# Side-chain recognition of a VbhA antitoxin domain by an antibody Fv

The target was a bacterial antitoxin VbhA domain-containing protein.

Target sequence: MGIKNDIEKFASDHKIALRDYQKSNLRNIEREYDGGKIDKDGVVNKVAFELKKEGRLLSSGEMRELKGKLH

Starting Fv, numbered sequentially along each chain: VH: EVQLQQSGPDLVKPGASVKISCKTSGYTFTDYDMHWVKQSHGKSLEWIGGIYPYNGKASYNQKFKDKATMTVDKSSSTGYMELRSLTSEDSAVYYCTRLFLFPNLTIAFDYWGQGTLVTVSS VL: DIQMTQTTSSLSASLGDRVTITCSASQGISKDLNWYQQKPDGTVKLLIYYAKTLASGVPSRFSGSGSGTDYSLTISNLEPEDIATYYCQQTHSFPLTFGGGTKLEIK

A model of the two together, with the target as the first chain:
Amino acid sequence: MGIKNDIEKFASDHKIALRDYQKSNLRNIEREYDGGKIDKDGVVNKVAFELKKEGRLLSSGEMRELKGKLH
Amino acid sequence: EVQLQQSGPDLVKPGASVKISCKTSGYTFTDYDMHWVKQSHGKSLEWIGGIYPYNGKASYNQKFKDKATMTVDKSSSTGYMELRSLTSEDSAVYYCTRLFLFPNLTIAFDYWGQGTLVTVSS
Amino acid sequence: DIQMTQTTSSLSASLGDRVTITCSASQGISKDLNWYQQKPDGTVKLLIYYAKTLASGVPSRFSGSGSGTDYSLTISNLEPEDIATYYCQQTHSFPLTFGGGTKLEIK
Repeated sequence: MGIKNDIEKFASDHKIALRDYQKSNLRNIEREYDGGKIDKDGVVNKVAFELKKEGRLLSSGEMRELKGKLH
Repeated sequence: EVQLQQSGPDLVKPGASVKISCKTSGYTFTDYDMHWVKQSHGKSLEWIGGIYPYNGKASYNQKFKDKATMTVDKSSSTGYMELRSLTSEDSAVYYCTRLFLFPNLTIAFDYWGQGTLVTVSS
Repeated sequence: DIQMTQTTSSLSASLGDRVTITCSASQGISKDLNWYQQKPDGTVKLLIYYAKTLASGVPSRFSGSGSGTDYSLTISNLEPEDIATYYCQQTHSFPLTFGGGTKLEIK
């Protein structure tokens, strides 16, 4: 499974509703990760900024939980 | 050099409101949350909330949601916090601070304003 | 909410001493623990983040340790500029919370 599915599961587990534009941006983040342009920390950073666009700030605990869920 | 410059001290009457400003320089204002912290004399620091200047969306500590309102002005790189319905319990030093995401996924307040003393007296 | 406790509110030590300031959390916080220094003039600086990592420009005489619920800040070889109040903070979950502070005075 790709990291986009991992991120979407994290969002579901935390009751975060992803907008369509955010789902599209997750595909771009997955492409960057699969292509080796970013590591897992880079993925978490980009996801954290995506969620902040809709007012959801992640704690240090939540960011590390997300990182631990990425395959 | 990152700087957060707060407005000067305020002496105000019970029931009034006060608005504290926090002007920033040395970094891109819209890239980092601005947070606010209360320090009562001789007491622990309390987190009030934070605001993301890019879109103006704020998160509040439940304790302060009916007391404080945070706003930003992107054109002047300035954040504001308004305290309403002031009582003596609101007398404190108030800090603005920048939330930073470090490489190990740690958030911390890496730069602080100098603090603004608010004194509520009759 | 996660409560942070610094049981020692005030501490006196001599120049050159080694001082340890403790902080405990009401539940495990997985090293999501920061330390701040507040000088007598009110100036606040980040000293340590993620329990052990020194912030930029912080002297190596400062160090952090701990895991789970129990954390500490150690200052070796005390200097006059270390007169300050030290606060721990957890960032594991919102609301972010601080310890009550430990005021360090030099004899």

All structures and binding effects described here were computed, not measured.

1. Heavy-chain T106Q with light-chain F94S: predicted binding deteriorated versus the starting design, which remained the incumbent, or best design so far. Heavy-chain T106 had hydrogen-bonded to target R64, whereas glutamine only grazed it. Light-chain F94 had lain against the target's L57–S59 loop, a surface that serine was too small to cover. Either loss could have contributed.

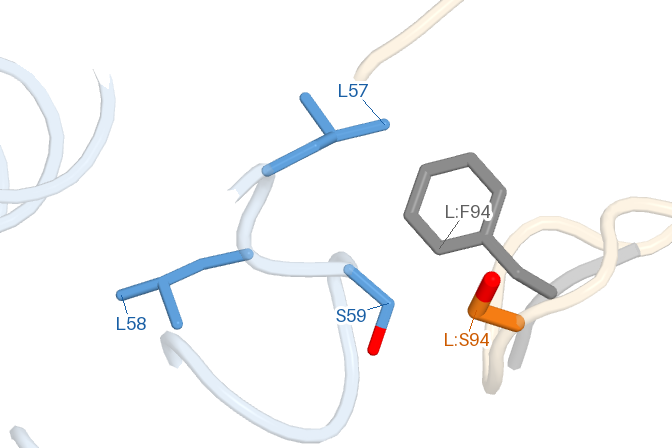
Light-chain F94S beside target L57, L58 and S59, with the old side chain gray, the new one orange and target residues blue. These views use one predicted model apiece and draw its polar contacts as dashes; only those that persist from model to model count as bonds in the text.

2. Light-chain D32S/T91L appeared to have little effect on modelled binding, and the incumbent stood. Serine replaced the salt bridge to target R64 with a hydrogen bond. Leucine gave up threonine's side-chain hydrogen bond to target S60 but kept the one between the backbones, suggesting some latitude in both side chains.

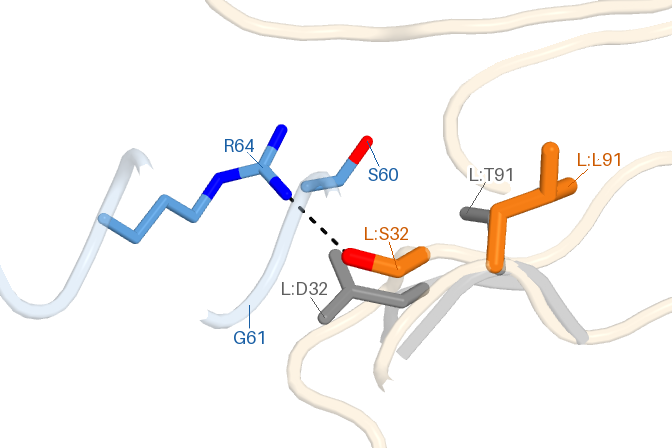
Light-chain D32S/T91L with target S60, G61 and R64.

3. The heavy-chain D33W/Y52D variant, modelled with the target, was seemingly a weaker binder and was dropped. The salt bridge to target K52 moved from position 33 in CDR-H1 to position 52 in CDR-H2, while tryptophan packed against target K52 and L57. Charge pairing survived, but may not have compensated for removing the tyrosine ring.

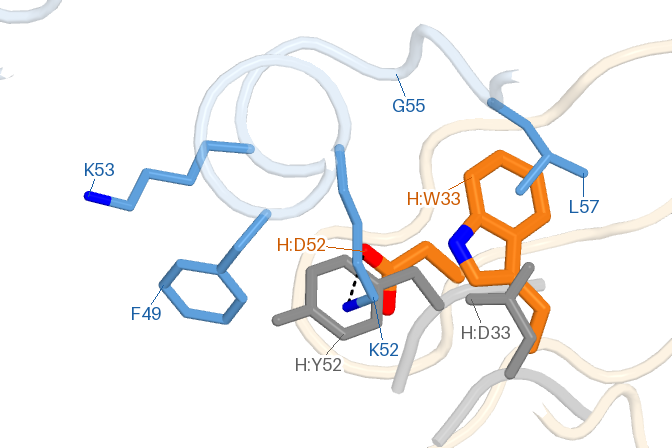
Heavy-chain D33W/Y52D with target F49, K52, K53, G55 and L57.

4. In the variant combining heavy-chain I107V and light-chain F94N, the predicted association was weaker than in the incumbent. Valine lacked isoleucine's backbone hydrogen bond to target S60. Asparagine bonded to the backbone of target L57 but surrendered the ring's broad packing. The hydrogen bond from heavy-chain T106 to target R64 also vanished, and neither mutation was kept.

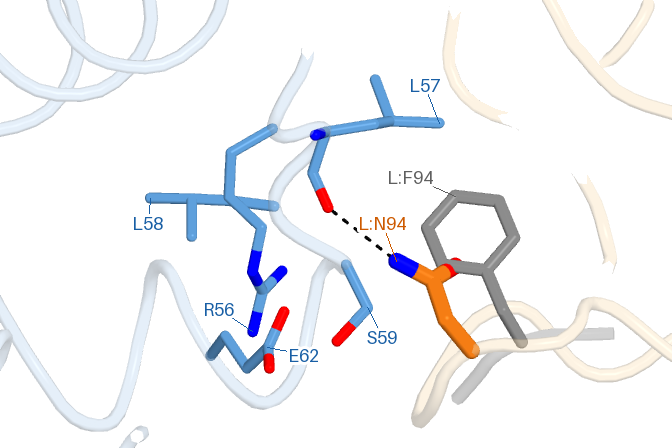
Light-chain F94N near target R56, L57, L58, S59 and E62.

5. Heavy-chain D33R/Y52M/N55F, placed in the incumbent, shifted predicted binding very unfavorably and was discarded. The original residues had supplied a salt bridge and packing to target K52, and a hydrogen bond to the target K53 backbone. Arginine might have repelled K52, but the complex could not be modelled reliably enough to say.

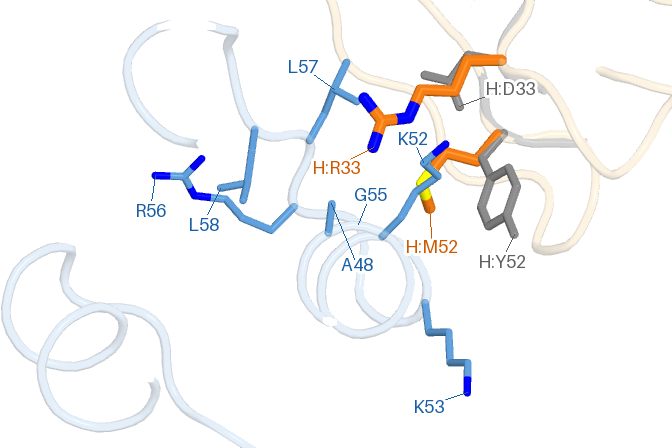
Heavy-chain D33R/Y52M laid onto the earlier design's pose, with target A48, K52, K53 and G55–L58.

6. With heavy-chain Y52D/I107Y in place, the Fv was predicted to bind far more loosely, so the incumbent stayed. No dependable binding geometry emerged. Y52D had allowed one in variant 3, which cast suspicion on the bulky tyrosine at 107, where the backbone had bonded to target S60. Crowding there remained an inference.

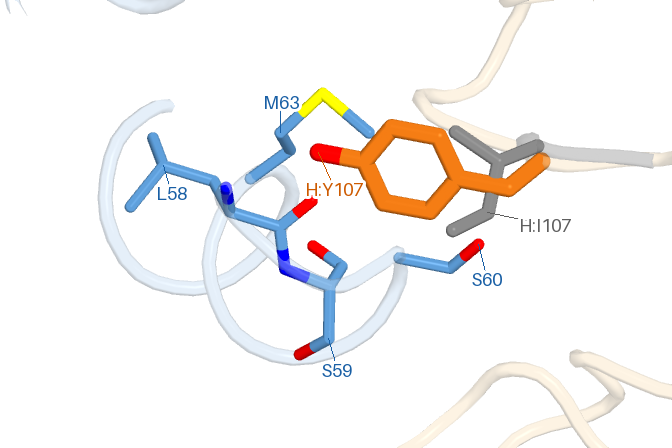
Heavy-chain I107Y laid onto the earlier design's pose, with target L58, S59, S60 and M63.

7. Heavy-chain D33P/Y52E/T106S: computed binding deteriorated sharply, and the variant was set aside. Proline could not retain the salt bridge to target K52, although glutamate formed another. Serine, despite its hydroxyl, lost the hydrogen bond to target R64. Threonine's branched shape may have helped to orient that group.

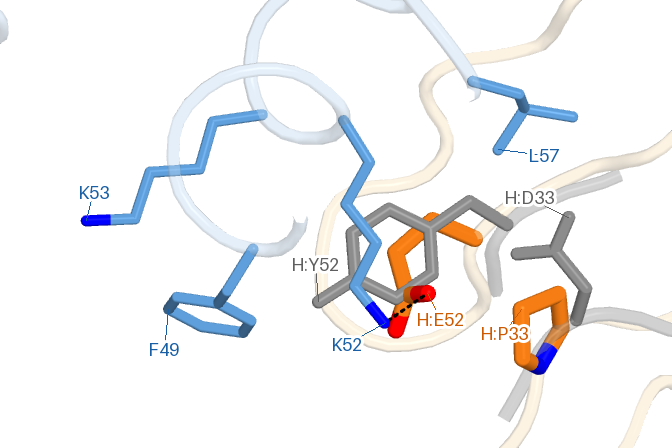
Heavy-chain Y52E/D33P with target F49, K52, K53 and L57.

8. Heavy-chain D33L/H35W/Y52W appeared to leave predicted binding about the same and was not retained. The salt bridge to target K52 disappeared, but L33 and W35 both packed against target L57, which H35 had only brushed. W52 extended the tyrosine's contact with target K52 to F49 and K53. Added nonpolar surface plausibly offset the missing charge pair.

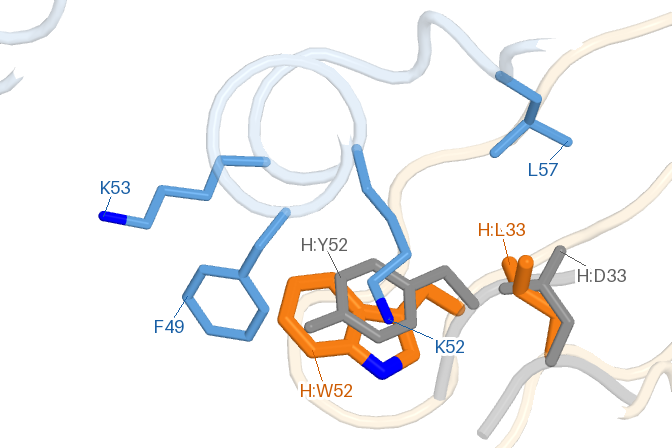
Heavy-chain Y52W/D33L with target F49, K52, K53 and L57.

9. The heavy-chain K57Y/S59D/T106Y variant was seemingly a much weaker binder in the model and went no further. Tyrosine at 57 preserved lysine's packing against target E54 and G55, while aspartate lost serine's faint contact with G55. The larger change was around target R64, which lost hydrogen bonds to heavy-chain residues 104 and 106 and packing with heavy-chain L105.

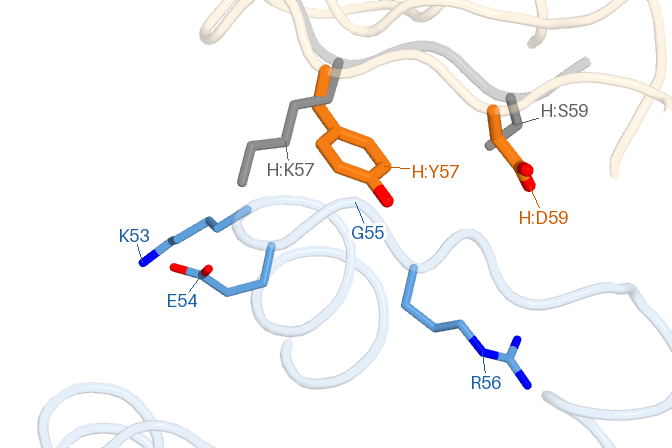
Heavy-chain K57Y/S59D with target K53, E54, G55 and R56.

10. In the variant pairing heavy-chain N104D with light-chain F94Y, the predicted association was stronger, making it the new incumbent. Tyrosine preserved aromatic packing along target L57–S59, and heavy-chain S59 replaced L99 against target L57. Aspartate kept the backbone hydrogen bond to target R64 but sat near the like-charged target D41. These contacts did not clearly explain the gain.

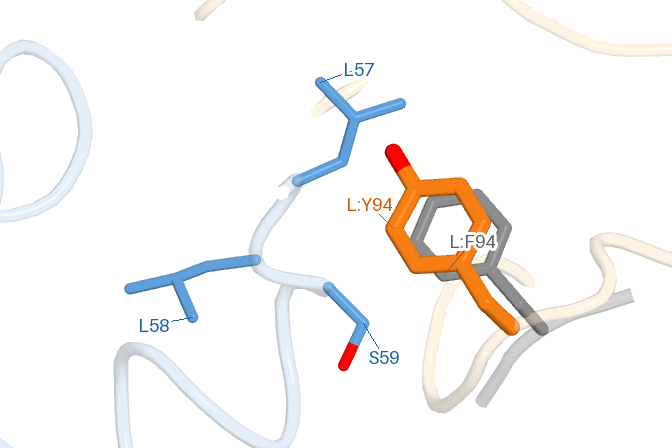
Light-chain F94Y with target L57, L58 and S59.

11. Heavy-chain L101N/L105S with light-chain S30T shifted predicted binding unfavorably and was not carried forward. The two CDR-H3 leucines had together covered target D41, V44, N45, M63, R64 and K67. Asparagine made no stable contact, and serine kept only its M63 packing and a backbone bond to target S60. Light-chain residue 30 stayed peripheral, so lost hydrophobic coverage was the likelier cause.

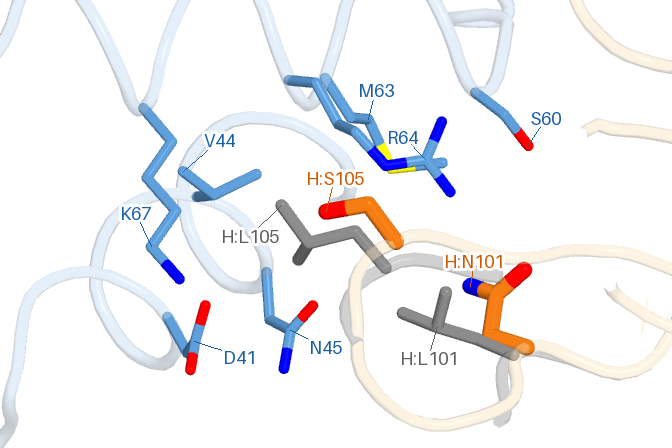
Heavy-chain L105S/L101N with target D41, V44, N45, S60, M63, R64 and K67.

12. Once heavy-chain L105D and light-chain H92R/Y94W were introduced, the Fv was expected to bind far more loosely, and the incumbent held. No trustworthy pose was obtained. Aspartate would have brought charge against target V44 and M63, close to acidic D41. The light-chain mutations also altered residues lining target L57–G61, so blame could not be assigned.

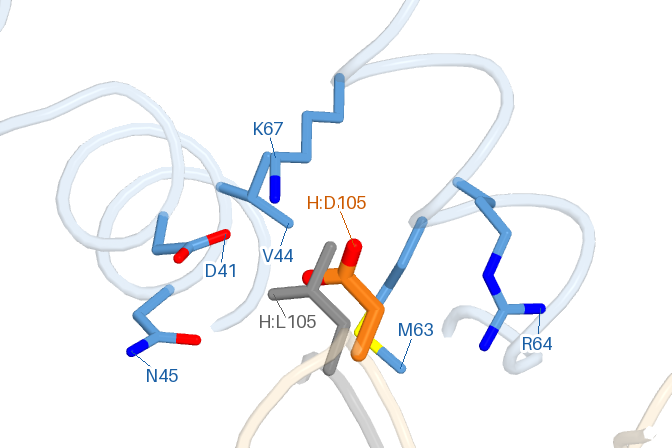
Heavy-chain L105D with target D41, V44, N45, M63, R64 and K67.

13. Heavy-chain N55Q with light-chain Y94M: predicted binding held roughly steady, leaving the incumbent in place. Glutamine packed against target K53 instead of bonding to its backbone. Methionine kept contact with target L57 and S59, though not L58, suggesting that a sizeable nonpolar chain could stand in for the ring.

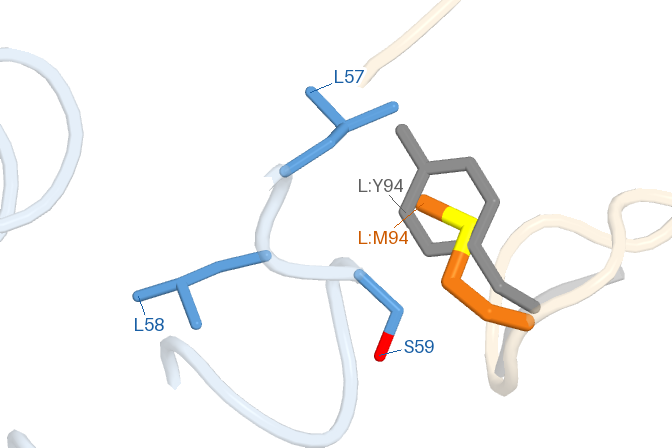
Light-chain Y94M with target L57, L58 and S59.

14. Heavy-chain D33E/L101A with light-chain D32L appeared to impair computed binding severely and was dropped. Glutamate maintained the salt bridge to target K52, but alanine lost the packing against target N45 and M63. Leucine lay against target R64 without pairing with its charge, and heavy-chain T106 lost its hydrogen bond there. Unlike the serine of variant 2, leucine offered R64 no polar substitute.

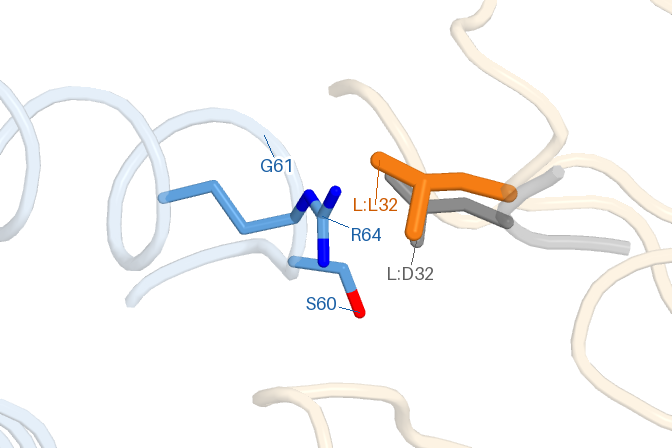
Light-chain D32L with target S60, G61 and R64.

15. The heavy-chain D33T/L99E variant, modelled in the complex, was seemingly a stronger binder and became the incumbent. Glutamate, replacing a leucine that no longer held a steady contact, took over the salt bridge to target K52. Threonine hydrogen-bonded to K52 and packed against target L57, so the pair apparently served both the charged residue and the nonpolar one. Heavy-chain D104 also no longer lay close to target D41.

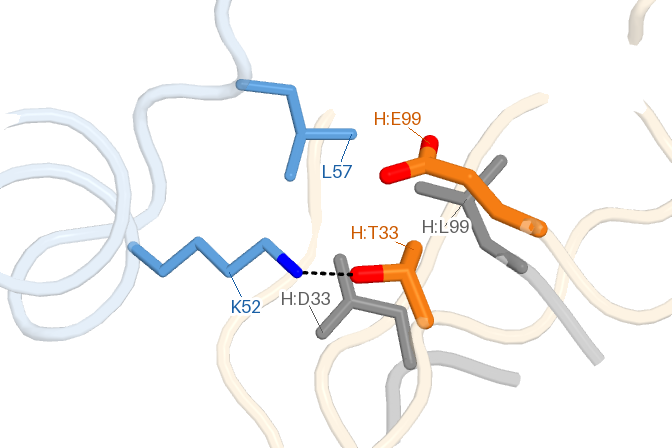
Heavy-chain D33T/L99E with target K52 and L57.

16. In the variant with heavy-chain L105Y and light-chain H92Y, the predicted association was about as strong as in the incumbent, which was kept. Y105 retained leucine's contacts and added packing and a hydrogen bond to target D41. Y92 reproduced histidine's backbone bonds to target S59 and G61. Loss of the salt bridge between heavy-chain E99 and target K52 may have offset any gain.

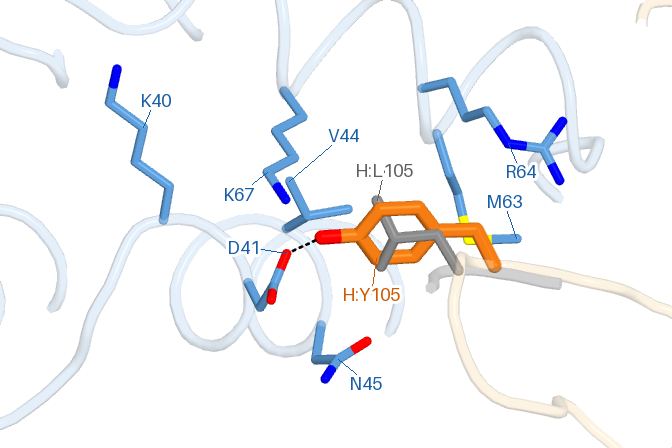
Heavy-chain L105Y with target K40, D41, V44, N45, M63, R64 and K67.

17. Heavy-chain P53S/F102Y/L105F shifted predicted binding favorably and gave the new incumbent. Positions 53 and 102 made no stable target contact before or after. Phenylalanine added target D41 to leucine's packing against V44, M63, R64 and K67. Heavy-chain D104 gained a salt bridge to target R64, and heavy-chain I107 packed against target S59 and M63, although heavy-chain T33 and E99 lost their bonds to target K52. A better-seated CDR-H3 was plausible, but no single mutation could be credited.

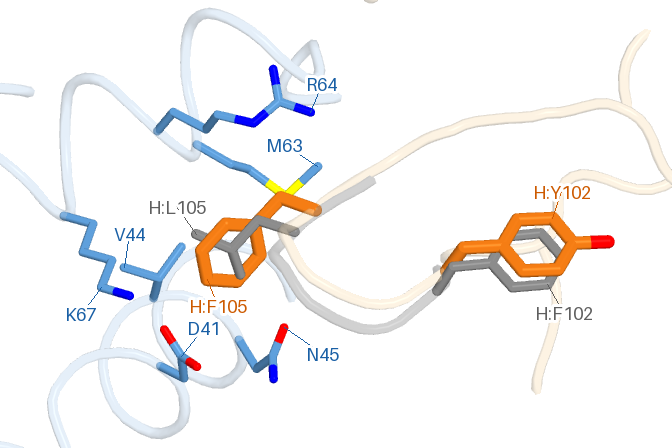
Heavy-chain L105F/F102Y with target D41, V44, N45, M63, R64 and K67.

18. With heavy-chain S59A/D104M and light-chain Y94E, the Fv was predicted to bind more loosely, and the variant was not kept. Alanine still packed against target L57, but methionine forfeited the salt bridge to target R64, and heavy-chain T106 lost its hydrogen bond there. Glutamate only skimmed the target loop that tyrosine had covered, echoing the earlier serine and asparagine at this position.

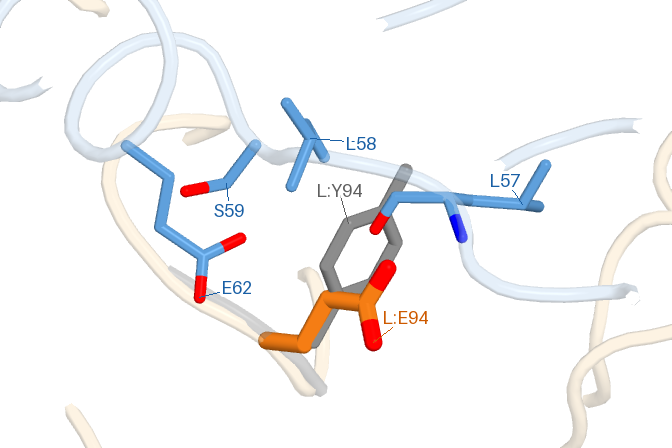
Light-chain Y94E with target L57, L58, S59 and E62.

The best design was variant 17, predicted to bind far better than the start and with a confidently modelled interface. It carried heavy-chain D33T/P53S/L99E/F102Y/N104D/L105F and light-chain F94Y.

Final sequence: VH: EVQLQQSGPDLVKPGASVKISCKTSGYTFTDYTMHWVKQSHGKSLEWIGGIYSYNGKASYNQKFKDKATMTVDKSSSTGYMELRSLTSEDSAVYYCTREFLYPDFTIAFDYWGQGTLVTVSS VL: DIQMTQTTSSLSASLGDRVTITCSASQGISKDLNWYQQKPDGTVKLLIYYAKTLASGVPSRFSGSGSGTDYSLTISNLEPEDIATYYCQQTHSYPLTFGGGTKLEIK

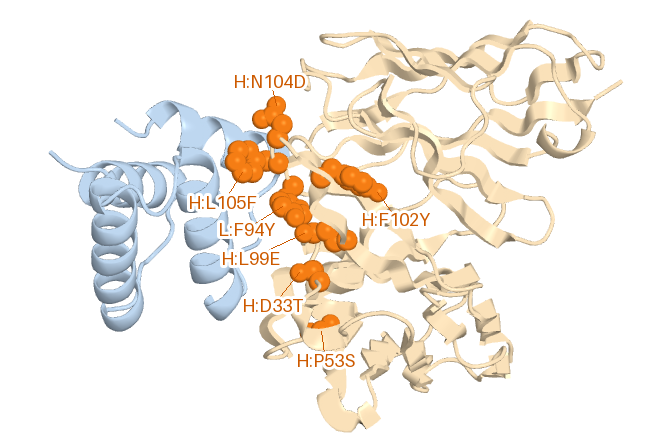
The final complex, with the target pale blue, the binder pale orange and side chains differing from the start as orange spheres.

Because mutations were always combined, the preferences drawn from them were inferences. The predictions favored a large hydrophobic side chain at heavy-chain 105, phenylalanine in the best design, against the helical surface around target V44 and M63, supported by leucine at heavy-chain 101 and isoleucine at 107. Target R64 was best served by polar partners: aspartate at heavy-chain 104, threonine at heavy-chain 106, and aspartate or serine at light-chain 32. Backbone hydrogen bonds from light-chain 91 and 92 held target S59–G61 and tolerated some side-chain change.

The predictions also favored tyrosine, phenylalanine or methionine at light-chain 94 over the target L57–S59 loop, and an aromatic residue at heavy-chain 52 against target F49 and K52. A salt bridge to K52 appeared dispensable when other contacts compensated. They disfavored small or polar replacements at heavy-chain 101 and 105, serine, asparagine or glutamate at light-chain 94, acids at heavy-chain 52, and the replacements tried for heavy-chain T106 and I107.